The target is a RidA family protein from Actinomycetes.

Target sequence: MTLPFSTYRRAGNLVFLSGDVGFDKNGELVAGGLAAETTQTLANIDTKLQDLGLGLADVVSLTCYVTDITDKATMDGAYLEAFQGLPLPTRTTIEVSALPAGLSLEITAVAFDTGR

Starting antibody Fv, with each chain numbered sequentially: VH: EVQLVESGGGLVQPGRSLRLSCAASGFTFESQLMHWVRQAPGKGLEWVSGINHLGNVTDYADSVKGRFTISRDNAKNSLYLQMNSLRAEDTALYYCAKLLLFTYWGGNSSAYWGQGTLVTVSS VL: DIQMTQSPSSLSASVGDRVTITCRASQSIYDGLNWFQHKPGKAPKLLIYGASSLQSGVPSRFSGSGSGTDFTLTISSLQPEDFATYYCQQSDWTIIRTFGQGTKLEIK

Modelled complex:
């Protein structure tokens, strides 16, 4: 089945990625709660960017959707670890009433490709 | 080996309450969405309620909304269903289940079911 | 709120017959459709997931097809152990997991 959306689209030097979640390479949600989900979500984003010759260092903007904003500090910890030594993107965090399939976290990213 | 073991069923009068429990083992319970599914005598399977892995997102069938509360305790690998204001039509075999999470990002997980616990609501 | 409609409600067939059961969703669920077999006194058993993927340990005589709103379960050559009630079950973008009303498959 083809997805009803693109995994990424380019607009000039900007690369817009569709949202990602904390599923591992086998399609299973990682254990360890929001911290582990954040780490895995950013790793999945990094993997998509690497297929384009980019990485997390090239991310200029993130939007984070959570179902429980009171747990934001947990997400922040894992996020800062993933970006350790890298320039931090702009970031917005929003509590939503639901995410697809009852998931607790989804992150979208925009990257900038200077080598174009 | 995966096991889901339900308990707490029994005979109760209309208007009373029961609390169902489900003990999980053999899989990583804390990362799974969990569900209650029931089957009334002579009827088909009916989804009753679901809860996400963290316990902060829940939903219910219209027939039980406002009367039933699903919850979980990940430290105890346990799922619960608090059933208040019981009615005769709530009479059913209640299953604890892990059902598939099929999404754009993947999903080929097996489904797991308990043996069920019988709830009879009768005067 | 997605409704799942199965057809037929019941079916009589003989060993060796080809059997087809259909399921329709009230709106597109893409490939988010699973098929379960349920026998009295036992827990339901997953046969097909993601519309067409055969679950491990399930005989190859079972197959699923369809996407969007219309789905089919096929048993290519019915065996004695296949007499059961069959349910379709949706997995949409929510936590809700709606079942069809069931199809009882009986020996002729």
């Amino acid at each position: 089945m083809t997805l009803p959306f693109s995994t990424y689209r380019r607009a000039g030097n900007l690369v817009f990625l569709s949202g990602d979640v904390g599923f591992d390479k086998n399609g299973e949600l990682v254990a360890g709660g929001l911290a582990a989900e954040t780490t895995q979500t950013l790793a999945n984003i990094d993997t998509k960017l690497q297929d384009l010759g980019l990485g997390l260092a090239d991310v200029v903007s993130l939007t984070c959707y959570v179902t429980d904003i009171t747990d934001k500090a947990t997400m922040d910890g894992a996020y800062l670890e993933a970006f350790q030594g890298l320039p931090l993107p702009t970031r917005t965090t929003i509590e939503v009433s639901a995410l697809p399939a009852g998931l607790s976290l989804e992150i979208t990213a925009v990257a900038f490709d200077t080598g174009r | 080996e995966v096991q889901l073991v339900e308990s707490g069923g029994g005979l109760v009068q209309p208007g009373r309450s029961l609390r169902l429990s489900c003990a999980a083992s053999g899989f990583t319970f804390e990362s799974q969405l969990m569900h209650w599914v029931r089957q009334a005598p002579g009827k088909g399977l009916e989804w009753v309620s679901g809860i996400n892995h963290l316990g902060n997102v829940t939903d219910y069938a219209d027939s039980v909304k406002g009367r039933f509360t699903i919850s979980r305790d990940n430290a105890k690998n346990s799922l619960y269903l608090q059933m208040n204001s019981l009615r005769a039509e709530d009479t059913a075999l209640y299953y604890c289940a892990k059902l598939l999470l099929f999404t754009y990002w993947g999903g080929n997980s097996s489904a797991y079911w308990g043996q069920g616990t019988l709830v009879t609501v009768s005067s | 709120d997605i409704q799942m409609t199965q057809s037929p409600s019941s079916l009589s067939a003989s060993v060796g017959d080809r059997v087809t059961i259909t399921c329709r969703a009230s709106q597109s669920i893409y490939d988010g459709l699973n098929w379960f077999q349920h026998k009295p006194g036992k827990a339901p058993k997953l046969l097909i997931y993601g519309a067409s993927s055969l679950q491990s340990g399930v005989p190859s005589r079972f197959s699923g097809s369809g996407s969007g709103t219309d789905f089919t379960l096929t048993i290519s050559s019915l065996q004695p152990e296949d007499f059961a009630t069959y349910y379709c079950q949706q997995s949409d973008w929510t936590i809700i997991r709606t079942f069809g009303q069931g199809t009882k498959l009986e020996i002729k």

Every structure and effect on binding described here comes from a model's predictions, and none is measured.

## Step 1: Heavy 33 and 105

Q: What do heavy L33Q in CDR-H1 and W105L in CDR-H3 do to the starting design, our first template?

A: Predicted affinity is lower, so the template stays. Heavy W105 hydrogen-bonds to the target's G19 backbone and packs against its D20, V21, F23, P100, L103 and E106. The smaller leucine keeps only target P100. Heavy Q33 gains a hydrogen bond to the target's A101 backbone, apparently too little to compensate.

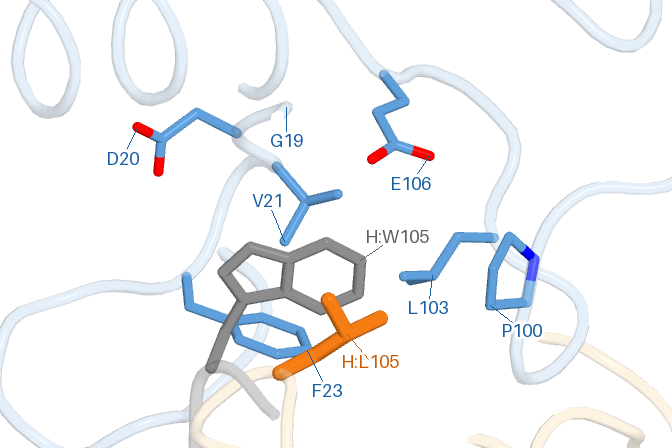
Heavy W105L near target G19, F23 and P100, with the old side chain gray, the new one orange and target residues blue. Here and below, any dashes link polar atoms that lie close in one sampled model; the text counts only contacts that most of the models share.

## Step 2: Heavy 52, 103 and 104

Q: How about heavy N52L in CDR-H2, with T103D and Y104V in CDR-H3?

A: Computed binding goes down sharply, and the set is dropped. In the template, heavy N52 hydrogen-bonds to the target's G102 backbone, which a leucine side chain cannot do, and heavy Y104 lies against target L3 and F5. Heavy T103 makes only faint contact. The model cannot place the mutant reliably, leaving the cause uncertain.

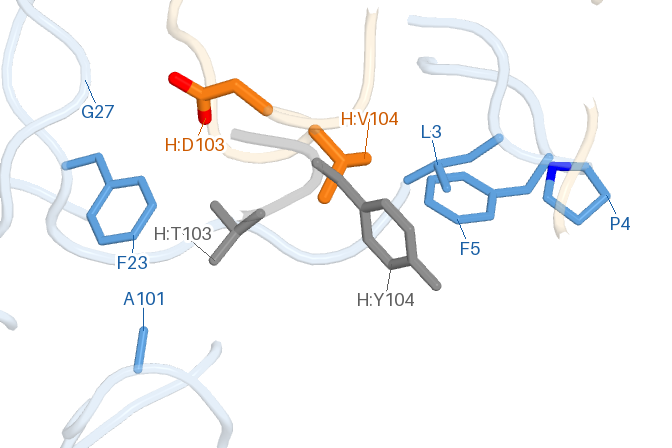
Heavy Y104V and T103D with target L3, F5 and F23.

## Step 3: Heavy 101 and 103, light 31

Q: What happens with heavy L101M and T103Q in CDR-H3, plus light D31I in CDR-L1?

A: They are expected to hurt and are not kept. Heavy 101 retains target F23 but trades target A101 for L103, while heavy 103 stays peripheral. Light 31 stops packing against target M1, and CDR-H2 lets go of target T67. These losses may outweigh a new salt bridge from heavy K98 to target E28.

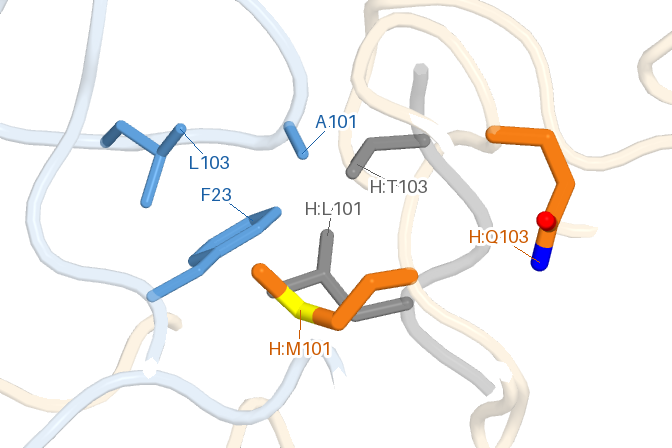
Heavy L101M and T103Q with target F23, A101 and L103.

## Step 4: Heavy 56, 101 and 109

Q: How does heavy N56T in CDR-H2 fare with L101T and S109E in CDR-H3?

A: Predicted affinity is much lower, so the template stands. Hydrogen bonds from heavy N56 to target T67 and heavy S109 to target E28 disappear, and the shorter heavy T101 misses target F23. The new glutamate may also repel target E28.

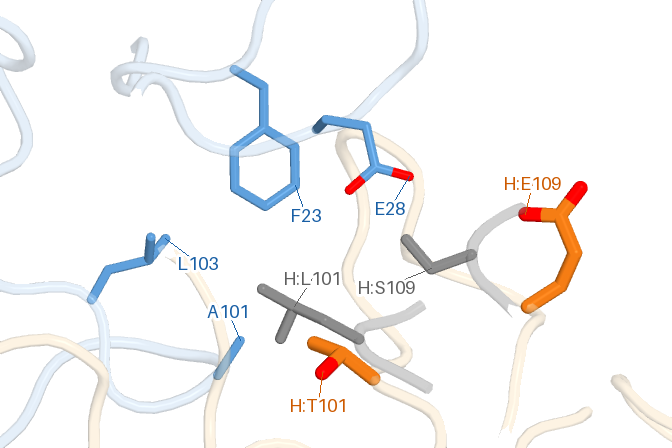
Heavy L101T and S109E with target F23, E28 and A101.

## Step 5: Heavy 54 and 101

Q: What comes of heavy L54M in CDR-H2 together with heavy L101F?

A: The pair is predicted to be neutral and is not adopted. Methionine only grazes the target, as leucine does. The phenylalanine ring keeps target F23 but loses target A101, perhaps offsetting new hydrogen bonds elsewhere.

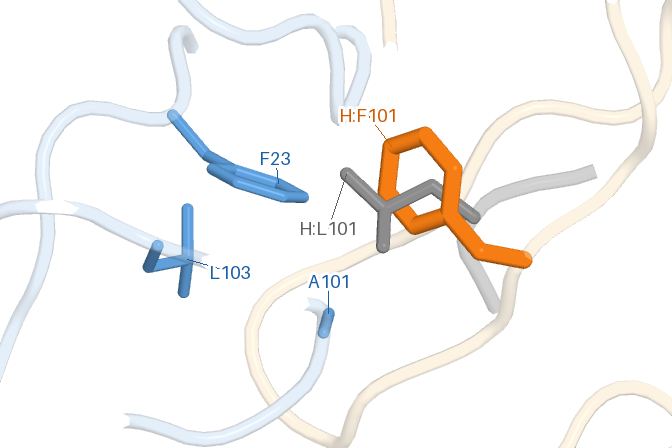
Heavy L101F with target F23, A101 and L103.

## Step 6: Heavy 101, light 31

Q: What about two tryptophans, heavy L101W and light D31W?

A: Computed binding goes up, making this the template. Heavy W101 adds target L29 and L103 to leucine's partners, F23 and A101, and its broad ring plausibly suits this hydrophobic patch. Light W31 merely brushes target M1. The antibody shifts, bringing heavy F102 onto target P100 and A101 and pairing heavy K98 with target E28, while hydrogen bonds to target E37 and T67 break.

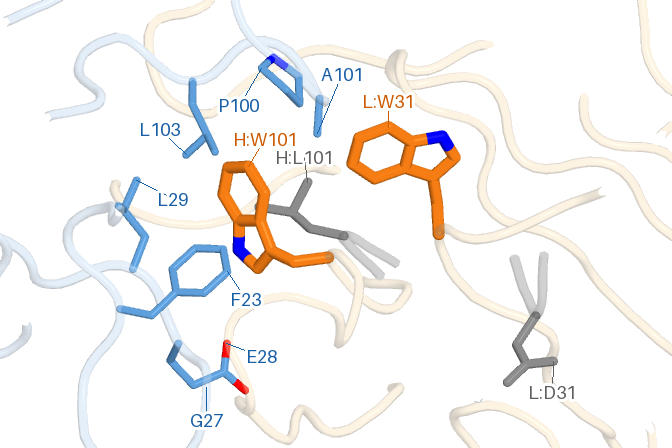
Heavy L101W and light D31W with target F23, L29, A101 and L103.

## Step 7: Heavy 58, light 93

Q: How does the template respond to heavy T58A in CDR-H2 and light W93V in CDR-L3?

A: The pair is computed to be unfavorable and is discarded. Heavy 58 has no stable contact either way. Light 93 keeps its hydrogen bond to target A101, which needs only backbone atoms. The antibody moves, however: heavy H53 swaps its hydrogen bond from target S104 to E37, while heavy S31's bond to the target's L29 backbone and the salt bridge to target E28 both break.

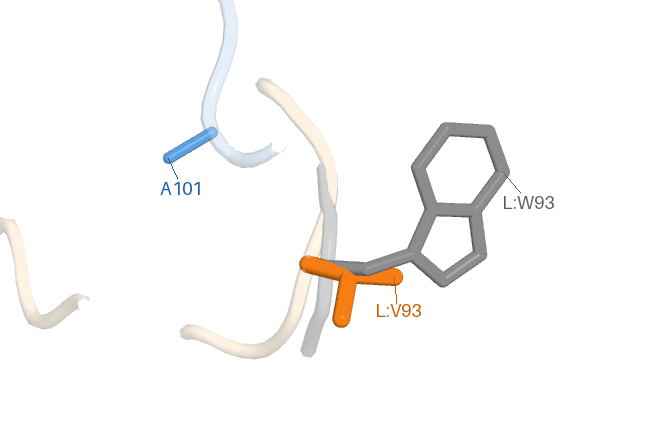
Light W93V with target A101.

## Step 8: Heavy 101, light 93

Q: What if light W93V accompanies the reversion heavy W101L?

A: Predicted affinity is lower, and neither mutation is kept. Leucine gives up target L29 and L103, while light V93 holds the backbone bond. The surrounding contacts change as in step 7, suggesting that the shared valine contributes to the movement.

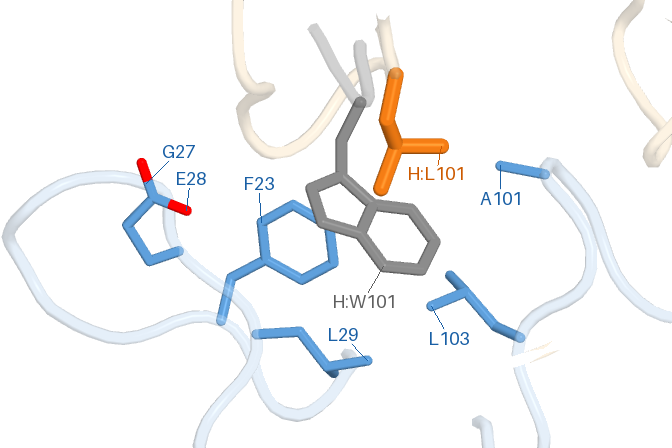
Heavy W101L with target F23, L29, A101 and L103.

## Step 9: Heavy 104, light 51

Q: What is the effect of heavy Y104R with light A51L in CDR-L2?

A: They are predicted to be deleterious, leaving the template unchanged. Arginine still lies against target L3 and F5, but a flexible, charged side chain may suit these hydrophobic neighbors less than a ring does. Light 51 loses its faint touch on target M1. With gains elsewhere, the contacts do not clearly explain the result.

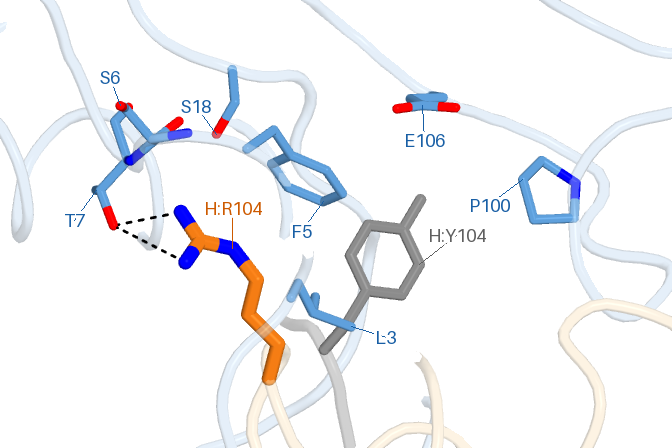
Heavy Y104R with target L3 and F5.

## Step 10: Heavy 53 and 105, light 51

Q: Where do heavy H53F in CDR-H2, heavy W105I and light A51I lead?

A: Computed binding goes down steeply, and all three are dropped. No dependable bound structure emerges. Phenylalanine cannot reproduce heavy H53's hydrogen bond to target S104, nor can isoleucine replace heavy W105's bond to the target's G19 backbone, so either mutation could contribute.

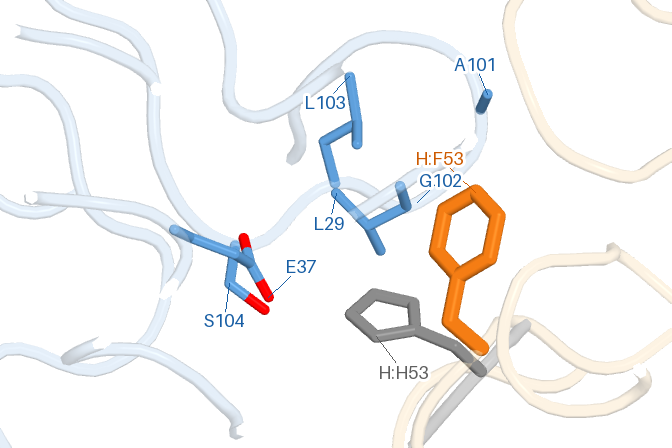
Heavy H53F with target L29, E37 and S104.

## Step 11: Heavy 100, light 93

Q: What does heavy L100P in CDR-H3 do alongside light W93V?

A: Predicted affinity is higher, and both enter the template. Heavy 100 has no lasting target contact before or after, and light 93 keeps its backbone bond. As the antibody resettles, heavy E30 engages target A31 and G32, heavy N52 hydrogen-bonds to target S104, and the salt bridge to target E28 is lost. Since the valine also appears in steps 7 and 8, proline may make the difference by constraining the loop.

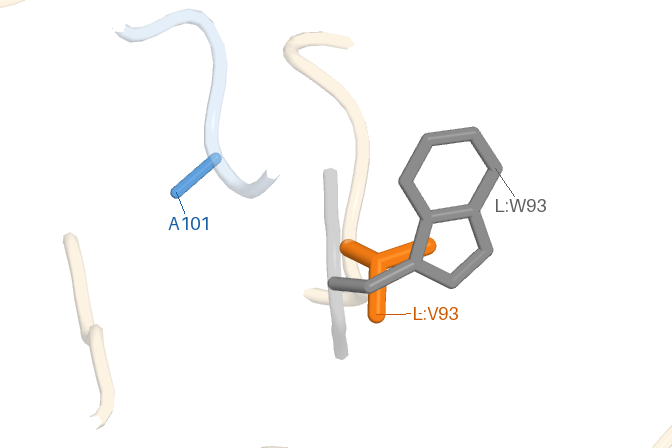
Light W93V beside target A101.

## Step 12: Heavy 33, 53 and 101

Q: How do heavy L33F, H53N and W101L fare together?

A: They are expected to help and are carried forward. Heavy 33 goes from skimming target A101 to packing against target G102 and L103. Heavy N53 preserves histidine's contact with target L29 and its hydrogen bond to target E37. Heavy L101 surrenders most of tryptophan's contacts, so the new phenylalanine may be compensating around target L103.

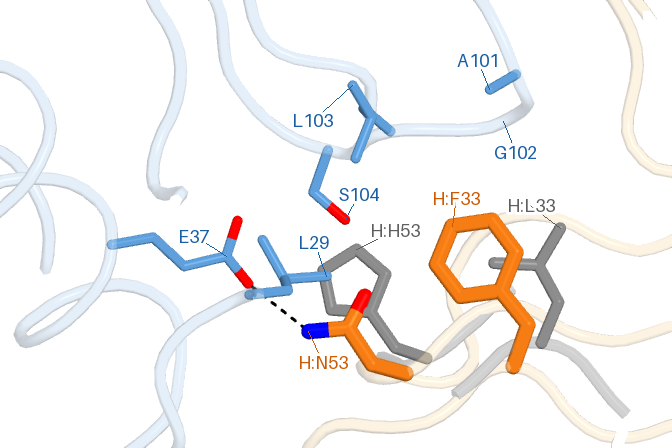
Heavy H53N and L33F with target L29, E37, G102 and L103.

## Step 13: Heavy 31 and 108, light 92

Q: What follows from heavy S31Y in CDR-H1, heavy N108H in CDR-H3 and light D92V in CDR-L3?

A: The set is computed to be strongly unfavorable, so the template stays. There, heavy S31 sits against target A31, heavy N108 hydrogen-bonds to target E28, and light D92 grazes target A101. Tyrosine might crowd its site, but the mutant's placement is too uncertain to tell.

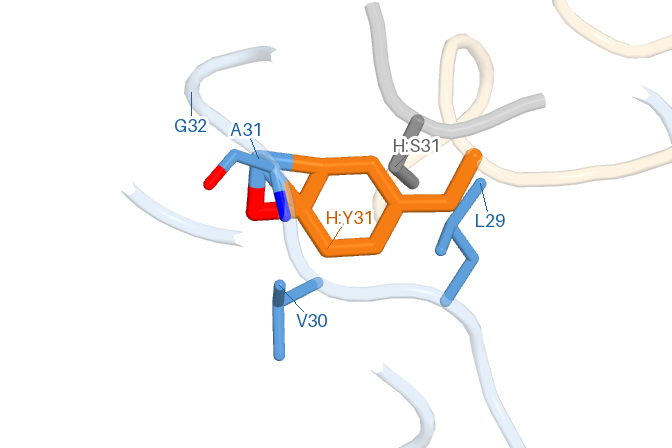
Heavy S31Y with target L29, V30, A31 and G32.

## Step 14: Heavy 31 and 53

Q: What happens with heavy S31N and N53R?

A: Predicted affinity is far lower, and the pair is rejected. Both side chains grow where the template already touches target A31, L29 and E37. Arginine could in principle pair with target E37 but may be too long, a guess without a reliable model of the complex.

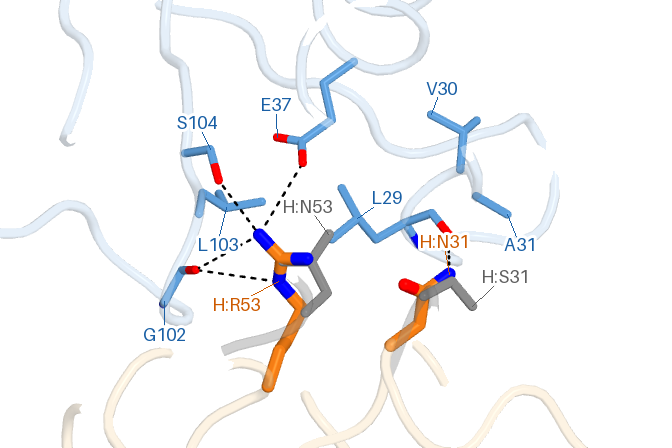
Heavy N53R and S31N with target L29, A31 and E37.

## What this target wants

The best design comes from step 12, with much higher predicted affinity than the start and a confidently modelled interface. It carries heavy L33F, H53N and L100P, plus light D31W and W93V.

Final sequence: VH: EVQLVESGGGLVQPGRSLRLSCAASGFTFESQFMHWVRQAPGKGLEWVSGINNLGNVTDYADSVKGRFTISRDNAKNSLYLQMNSLRAEDTALYYCAKLPLFTYWGGNSSAYWGQGTLVTVSS VL: DIQMTQSPSSLSASVGDRVTITCRASQSIYWGLNWFQHKPGKAPKLLIYGASSLQSGVPSRFSGSGSGTDFTLTISSLQPEDFATYYCQQSDVTIIRTFGQGTKLEIK

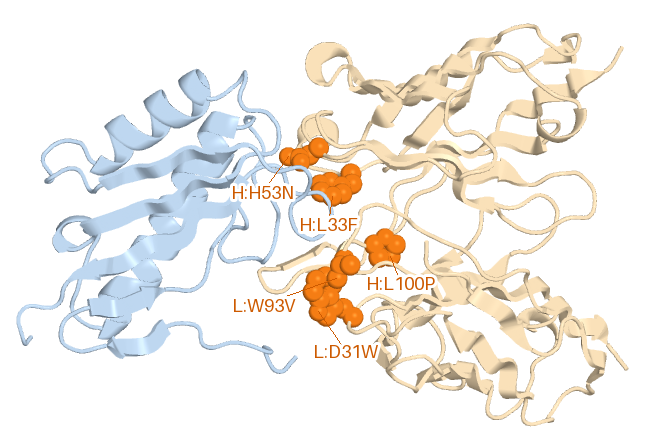
The final complex, with the target pale blue, the binder pale orange and side chains that differ from the start as orange spheres.

The predictions favor aromatic side chains at three positions: heavy W105 against target V21, F23 and P100, heavy Y104 along the target's N-terminus, and heavy F33 over target G102 and L103. They also favor compact hydrogen-bonding groups, with heavy N52, N53, N56 and N108 reaching target G102, E37, T67 and E28, respectively.

Other choices depend on context. Heavy 101 can be tryptophan or leucine, according to its neighbors, and light 93, which bonds through its backbone, accepts valine alongside heavy P100.

Because mutations come in groups, individual preferences remain inferences. Still, the predictions argue against shrinking heavy W105, removing the ring at heavy 104, enlarging heavy S31, putting phenylalanine or arginine at heavy 53, or placing a negative charge beside target E28.